Target, HicB-like antitoxin of toxin-antitoxin system domain-containing protein: MEETYRFSAVVQKEGKWYVSWCPELDIASQGETIEEAIENLKEALELYLEDEDAQIPAAGQVFTTTVEVSSHAKTSHPVSS

Starting nanobody, numbered sequentially along the chain: EVQLVESGGGLVQAGGSLRLSCAASGFTSRAVIMTWYRQAPGKEREWVAAITKLGSTDYADSVKGRFTISRDNSKNTVYLQMNSLKPEDTAVYYCNVLIYSGASGRREYWGQGTQVTVSS

Predicted starting complex, target first:
């Protein structure tokens, strides 16, 4: 019987690459597409979990949100839409 | 603490070759992208080439076919092989590493640079 784990993945564009990062385990990977970056991260996480000493954090410990910040540069509204 | 030391710069005649090295210390297992930049006097810093932890590479159009970026996994070192050098390649070359970390988030680290001078 295999265990299924859920981890957070944060993806950010870095030049032509996307970096994917799992905050819970502090593991990062990359790809040329968002999908590839996530798949490569999954492979890195699976490799980590193959170690019998792997530490697995409790579920539901990472939350994401947005915050509004005022500044002279007016960076609170993305213009891309 | 991550430290980067560039080496291999120098004076070379046009058409010649140099190989730059950037040795990372302070542990770089989390270095996701390693990048070479360059800056000529009076100009803005220019992206030159980058390589990912998994070996994917990208190059600025001005250096494609002449420069090759590579890495040595066992030495935490990135290399830039520069062939067919031109006077416009004259610059200080900087190594950069990009790290994502739970404690610090996204961080970039820079070396102090190595001078490359190409004489005509």

All structures and outcomes here come from computational predictions of the binding interface, not from measurements.

## Variant 1

Binder I33 rests against target E14 and W17, and binder T52 against target W17 and Q30. What does I33→K + T52→H do?

Predicted binding is far weaker, so the starting nanobody remains the working design. No reliable pose emerges. A new charge and a bulkier ring may both fit poorly beside the target's tryptophan.

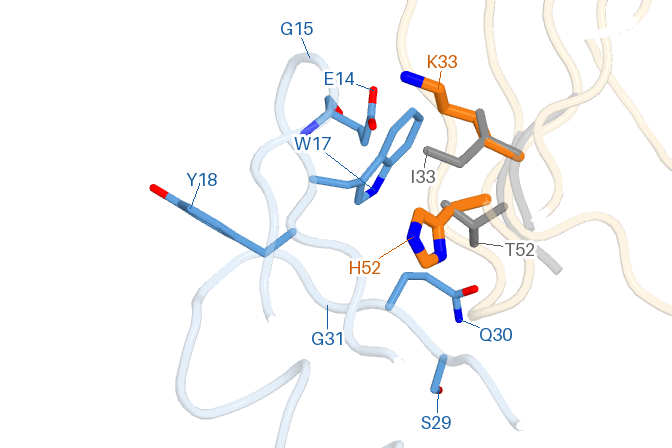
I33→K + T52→H laid onto the earlier pose, with old side chains gray, new ones orange, and target residues, including E14, W17 and Q30, blue. Dashes in these pictures mark polar contacts in a single prediction; the discussion ignores those that don't recur across predictions.

## Variant 2

Binder A50 touches target W17, while binder L98 lies against target E14. How does A50→G + L98→E fare?

It scores far below the working design and is dropped. Its placement is uncertain, but a glutamate facing target E14 would plausibly be repelled.

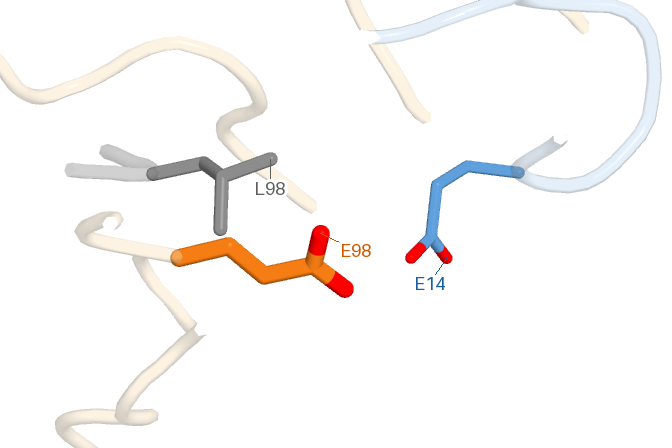
L98→E beside target E14.

## Variant 3

Binder L54 sits against target Q30 and N40, and binder R106 forms a salt bridge with target E14. What follows from L54→F + R106→K?

The variant underperforms in silico and is set aside. Without a dependable pose, the cause is unclear: phenylalanine may crowd the leucine's site, or lysine may pair less well than arginine.

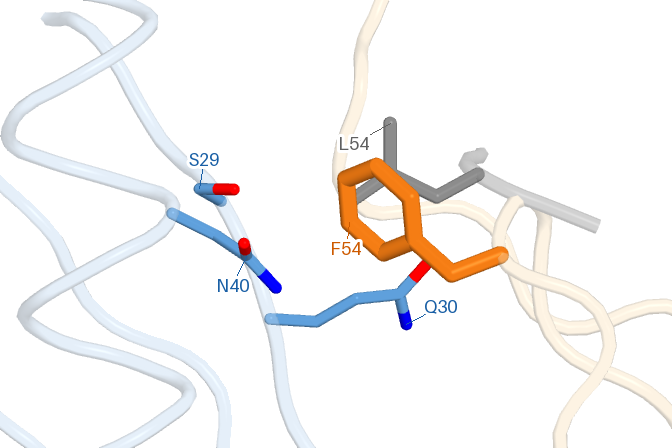
L54→F near target S29, Q30 and N40.

## Variant 4

Binder S29 has no steady contact with the target, and binder A50 touches target W17. What happens with S29→N + A50→G?

The variant is predicted to bind more tightly and becomes the working design. Binder N29 also lacks a steady partner, and G50 only grazes target W17, so the contacts do not explain the gain. The result does cast suspicion on L98→E in variant 2.

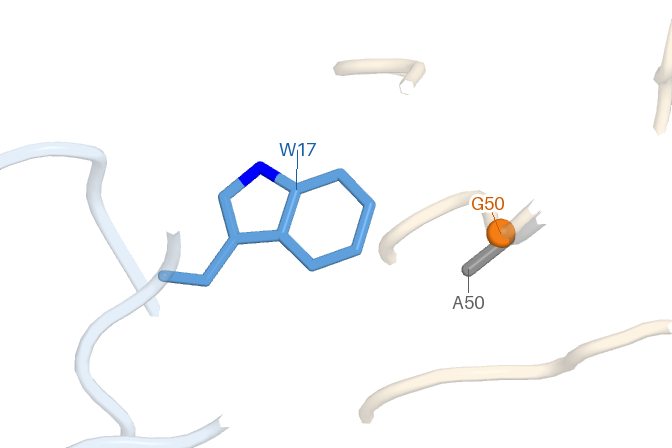
A50→G beside target W17.

## Variant 5

Binder D58 lies against target K16 and W17, and binder L98 against target E14. How does D58→E + L98→M compare?

It scores below the working design and is not kept. Both new residues retain those contacts, and E58 adds a salt bridge to target K16, but binder Y100 loses touch with target Q12. An exposed salt bridge may be worth too little to offset more flexible side chains.

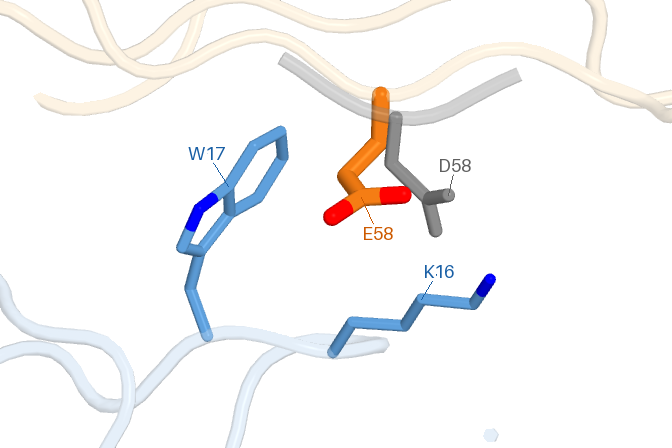
D58→E beside target K16 and W17.

## Variant 6

Binder L54 contacts target Q30 and N40, while binder R106 pairs with the charge of target E14. What does L54→Y + R106→H bring?

Predicted binding is much weaker, and the working design stands. The variant cannot be placed with confidence. Histidine, shorter and mostly neutral, probably cannot maintain the salt bridge, and tyrosine may fit poorly where leucine sits.

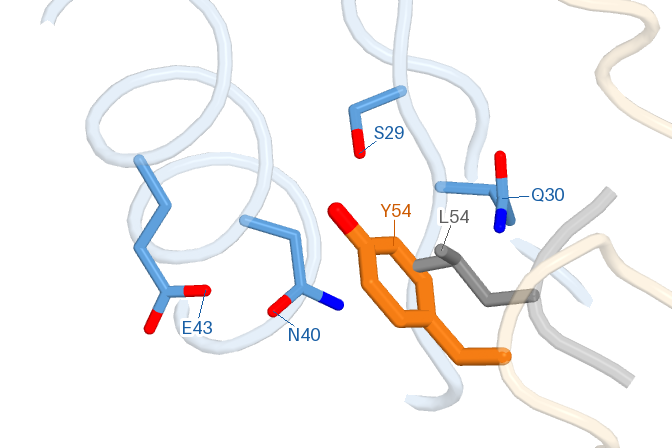
L54→Y near target S29, Q30, N40 and E43.

## Variant 7

Binder I33 touches target E14 and W17, and the backbone of binder G102 hydrogen-bonds to target D26. What is the effect of I33→F + G102→D?

The variant underperforms badly in silico and is discarded. No trustworthy pose is available, though aspartate would put a negative charge near target D26, and phenylalanine could crowd target W17.

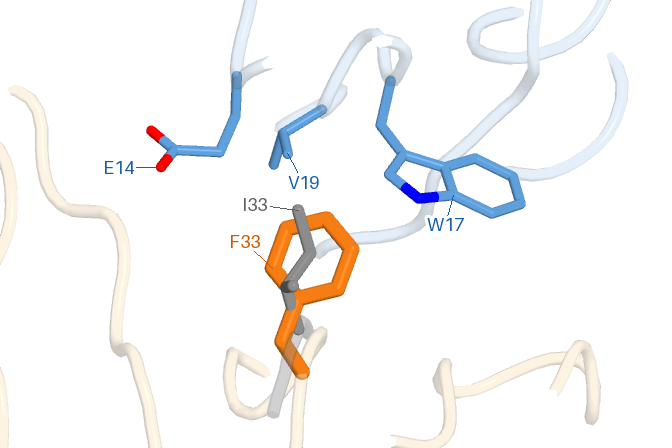
I33→F near target E14, W17 and V19.

## Variant 8

Binder T57 and G102 hydrogen-bond through their backbones to target K16 and D26, respectively. How does T57→E + G102→R fare?

It outperforms the working design in silico, and both mutations carry forward. The backbone bonds survive, while R102 now lies against target W21 and D26 and hydrogen-bonds to the backbone of target P23 and E24. Arginine's reach and hydrogen-bond donors likely suit this acidic loop, although binder E57 may contribute too.

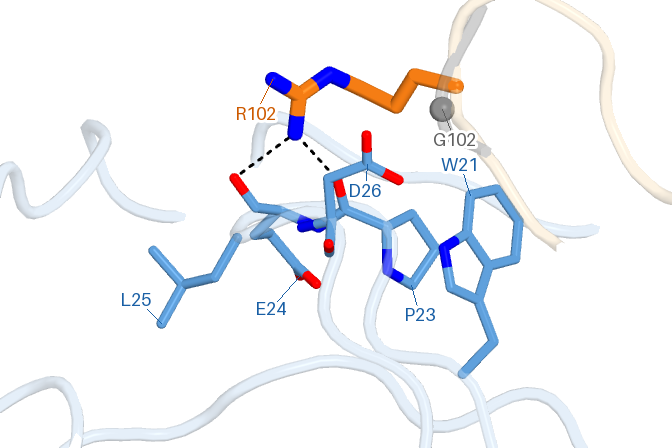
G102→R with target W21, P23, E24, L25 and D26.

## Variant 9

Binder T52 nestles against target W17 and Q30, and the backbone of binder E57 bonds to target K16. What comes of T52→W + E57→T?

The variant is predicted to bind far more weakly and is dropped. It yields no convincing pose. Because threonine at binder position 57 is tolerated in earlier designs, the likelier cause is tryptophan's bulk at 52.

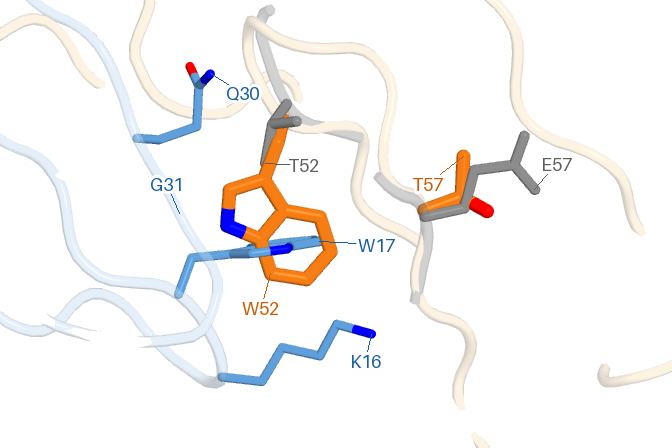
T52→W + E57→T laid onto the earlier pose, near target K16, W17 and Q30.

## Variant 10

Binder T52 touches target W17 and Q30. Binder Y100 rests on target Q12, V19 and W21 and hydrogen-bonds to target E14. What does T52→V + Y100→W do?

Predicted binding is weaker, so neither mutation stays. V52 keeps threonine's contacts. W100 touches target V10, Q12 and W21 but gives up V19 and the bond to E14, suggesting that a larger ring cannot replace tyrosine's well-placed hydroxyl.

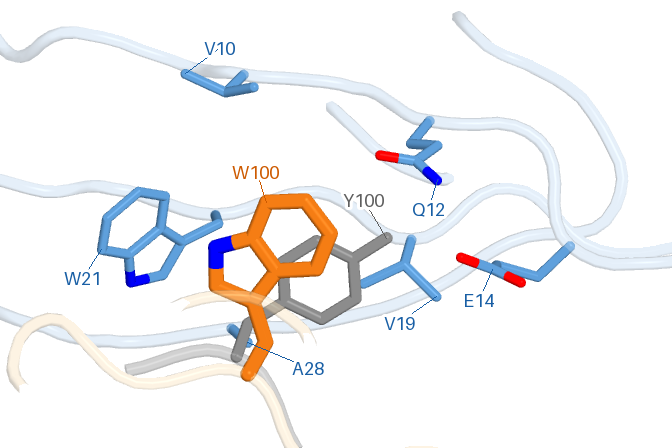
Y100→W among target V10, Q12, E14, V19 and W21.

## Variant 11

Binder S56 leans on target W17 and hydrogen-bonds to it and to target E32, while binder A103 has no steady partner. How does S56→R + A103→S compare?

It scores far below the working design, which stays. R56 forms salt bridges with target E32 and E36 but leaves W17, binder E57 loses its bond to target K16, and S103 finds no steady contact. The close fit around the tryptophan may matter more than added charge pairs.

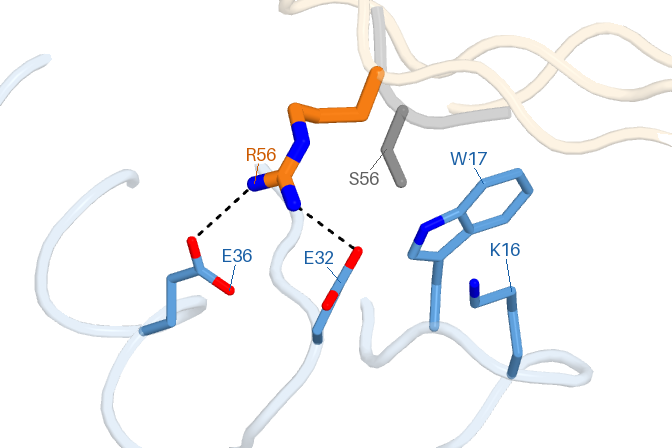
S56→R near target K16, W17, E32 and E36.

## Variant 12

Binder L54 meets target Q30 and N40, and binder R102 engages target W21, P23, E24 and D26. What happens with L54→I + R102→L?

The variant is predicted to bind more weakly and is not kept. I54 retains only target Q30. L102 still touches target W21 and keeps its backbone bond to D26, but its nonpolar side chain cannot hydrogen-bond to P23 or E24. Either loss could account for the decline.

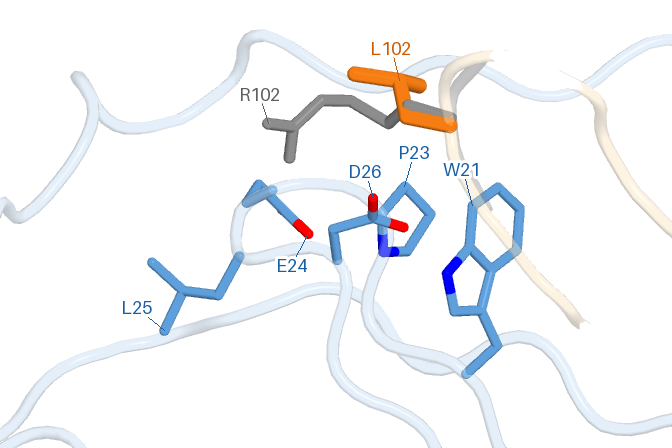
R102→L with target W21, P23, E24 and D26.

## Variant 13

Binder T52 contacts target W17 and Q30, while binder R102 spans target W21, P23, E24 and D26. What does T52→N + R102→F bring?

Predicted binding is far weaker, leaving the working design unchanged. N52 holds its contacts, but binder V32 and L54 both lose target Q30. F102 keeps the backbone bond to target D26 and otherwise only rests on P23. Both patches appear to loosen.

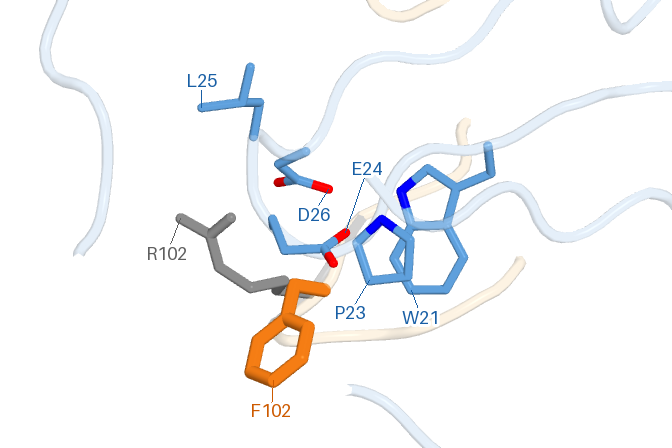
R102→F with target W21, P23, E24 and D26.

## Variant 14

Binder D58 touches target K16 and W17, and binder Y100 engages target Q12, E14, V19 and W21. How does D58→Q + Y100→H fare?

It underperforms by a wide margin in silico and is dropped. Q58 adds a hydrogen bond to the backbone of target K16, while binder E57 loses its bond to that residue. H100 keeps only target V19 and W21. Target E14 thus loses a hydrogen bond and now has binder E108 nearby, probably an unfavorable meeting of like charges.

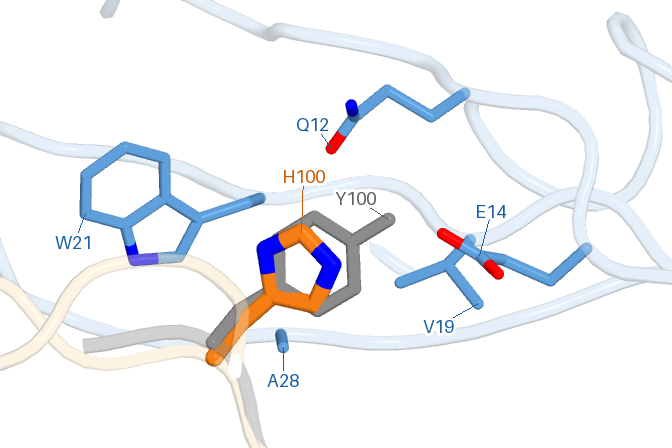
Y100→H among target Q12, E14, V19 and W21.

## Variant 15

Binder K53 hydrogen-bonds to the backbone of target A28, and binder S101 just brushes target W21 and D26. What follows from K53→A + S101→T?

The variant scores below the working design and is set aside. A53 loses the bond and scarcely reaches target Q30, which binder V32 no longer contacts. T101 stays peripheral, so removing the long side chain at 53 seems the likelier cost.

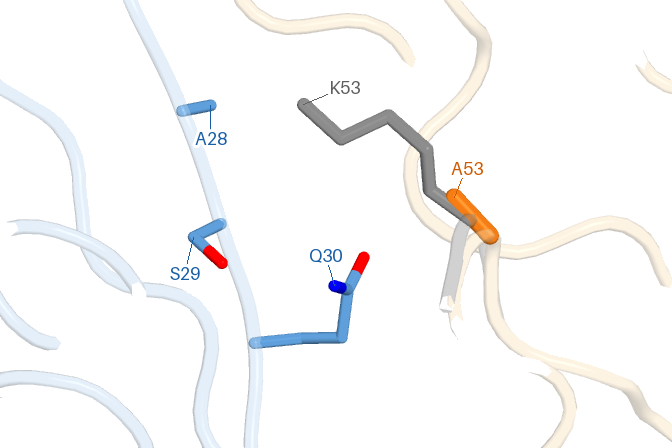
K53→A near target A28, S29 and Q30.

## Variant 16

Binder T52 lies against target W17 and Q30, and binder Y100 reaches target Q12, E14, V19 and W21. What is the effect of T52→I + Y100→N?

The variant is predicted to bind much more weakly and is discarded. N100 touches only target W21. I52 keeps its contacts, but binder V32 and L54 lose target Q30. The missing aromatic ring probably costs much of the fit, and isoleucine may displace its neighbors.

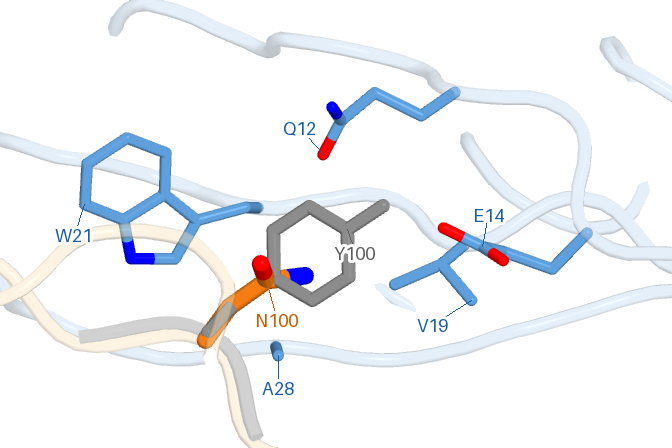
Y100→N among target Q12, E14, V19 and W21.

## Variant 17

Binder G50 only grazes target W17, and binder K53 bonds to the backbone of target A28. How does G50→A + K53→I compare?

Predicted binding is stronger, and this becomes the working design. A50 regains contact with target W17, I53 settles against target S29, and binder T52 gains a hydrogen bond to target Q30. Meanwhile, binder V32 loses target Q30, and binder S56 loses its hydrogen bonds to target W17 and E32. Closer packing on the target's strands may outweigh the lost bonds, though neither mutation can be credited alone.

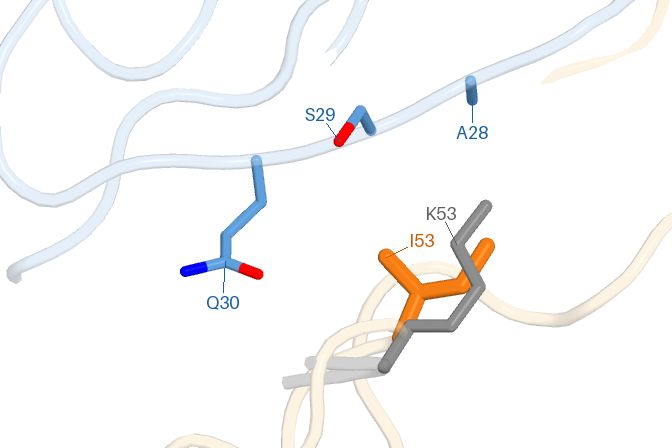
K53→I near target A28, S29 and Q30.

## Variant 18

Binder N29 now hydrogen-bonds to target D26, and binder L54 touches target Q30 and N40. What does N29→R + L54→Y do?

It scores far below the working design and is not kept. R29 gains a salt bridge to target D26, and binder S56 and E57 regain hydrogen bonds, but Y54 loses target N40. Binder T52 also loses its bond to target Q30, and binder I53 and Y100 lose their packing against target S29 and E14, respectively. The larger ring may shift the whole fit.

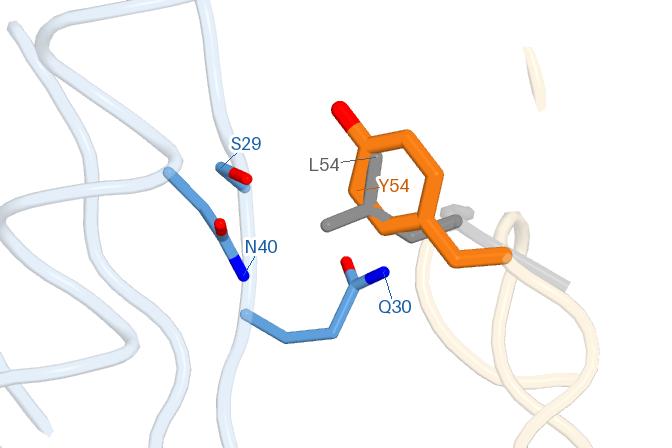
L54→Y near target S29, Q30 and N40.

## Variant 19

Binder I33 rests on target W17, and binder L54 on target Q30 and N40. What comes of I33→V + L54→F?

Predicted binding is far weaker, so the working design stands. F54 keeps leucine's partners, but the shorter V33 hardly reaches target W17. Binder I53 loses target S29, and target E14 loses its packing with binder Y100 while binder E108 draws near. Thinner packing and charge repulsion may both contribute.

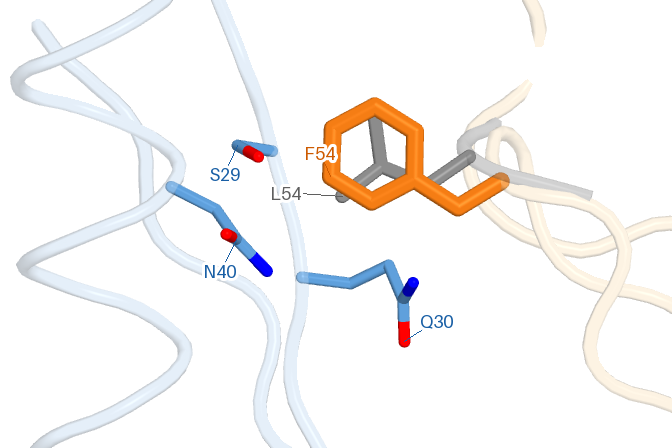
L54→F near target S29, Q30 and N40.

## What the target wants

The best design is variant 17, which scores far above the start and has a confidently predicted interface. It carries S29→N + K53→I + T57→E + G102→R, with position 50 back to alanine.

Final nanobody: EVQLVESGGGLVQAGGSLRLSCAASGFTNRAVIMTWYRQAPGKEREWVAAITILGSEDYADSVKGRFTISRDNSKNTVYLQMNSLKPEDTAVYYCNVLIYSRASGRREYWGQGTQVTVSS

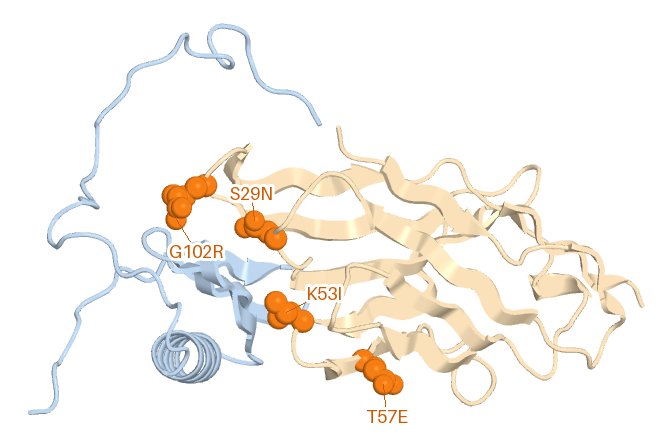
The final complex, with the target pale blue, the binder pale orange, and side chains that differ from the start as orange spheres.

Because the mutations come in pairs, preferences at single positions are inferences. In the binder's CDR3, the predictions favor tyrosine at 100, whose ring covers target Q12, V19 and W21 while its hydroxyl can bond to E14. Binder L98 and the positive R106 also engage that glutamate. At binder position 102, they favor arginine, long enough to lie along target W21 and D26 and bond to the backbone of P23 and E24. Binder N29 offers target D26 another polar partner.

Around target W17, the predictions favor a snug set of modest side chains: binder I33, A50, T52, S56 and D58, with glycine also tolerated at 50. Aliphatic binder I53 and L54 extend the packing across target S29, Q30 and N40.

The predictions argue against aromatic rings at binder position 54, replacements for binder I33, T52 or Y100, hydrophobic substitutes for binder R102, and negative charges near target E14 or D26. They favor preserving close packing over adding salt bridges that disturb it.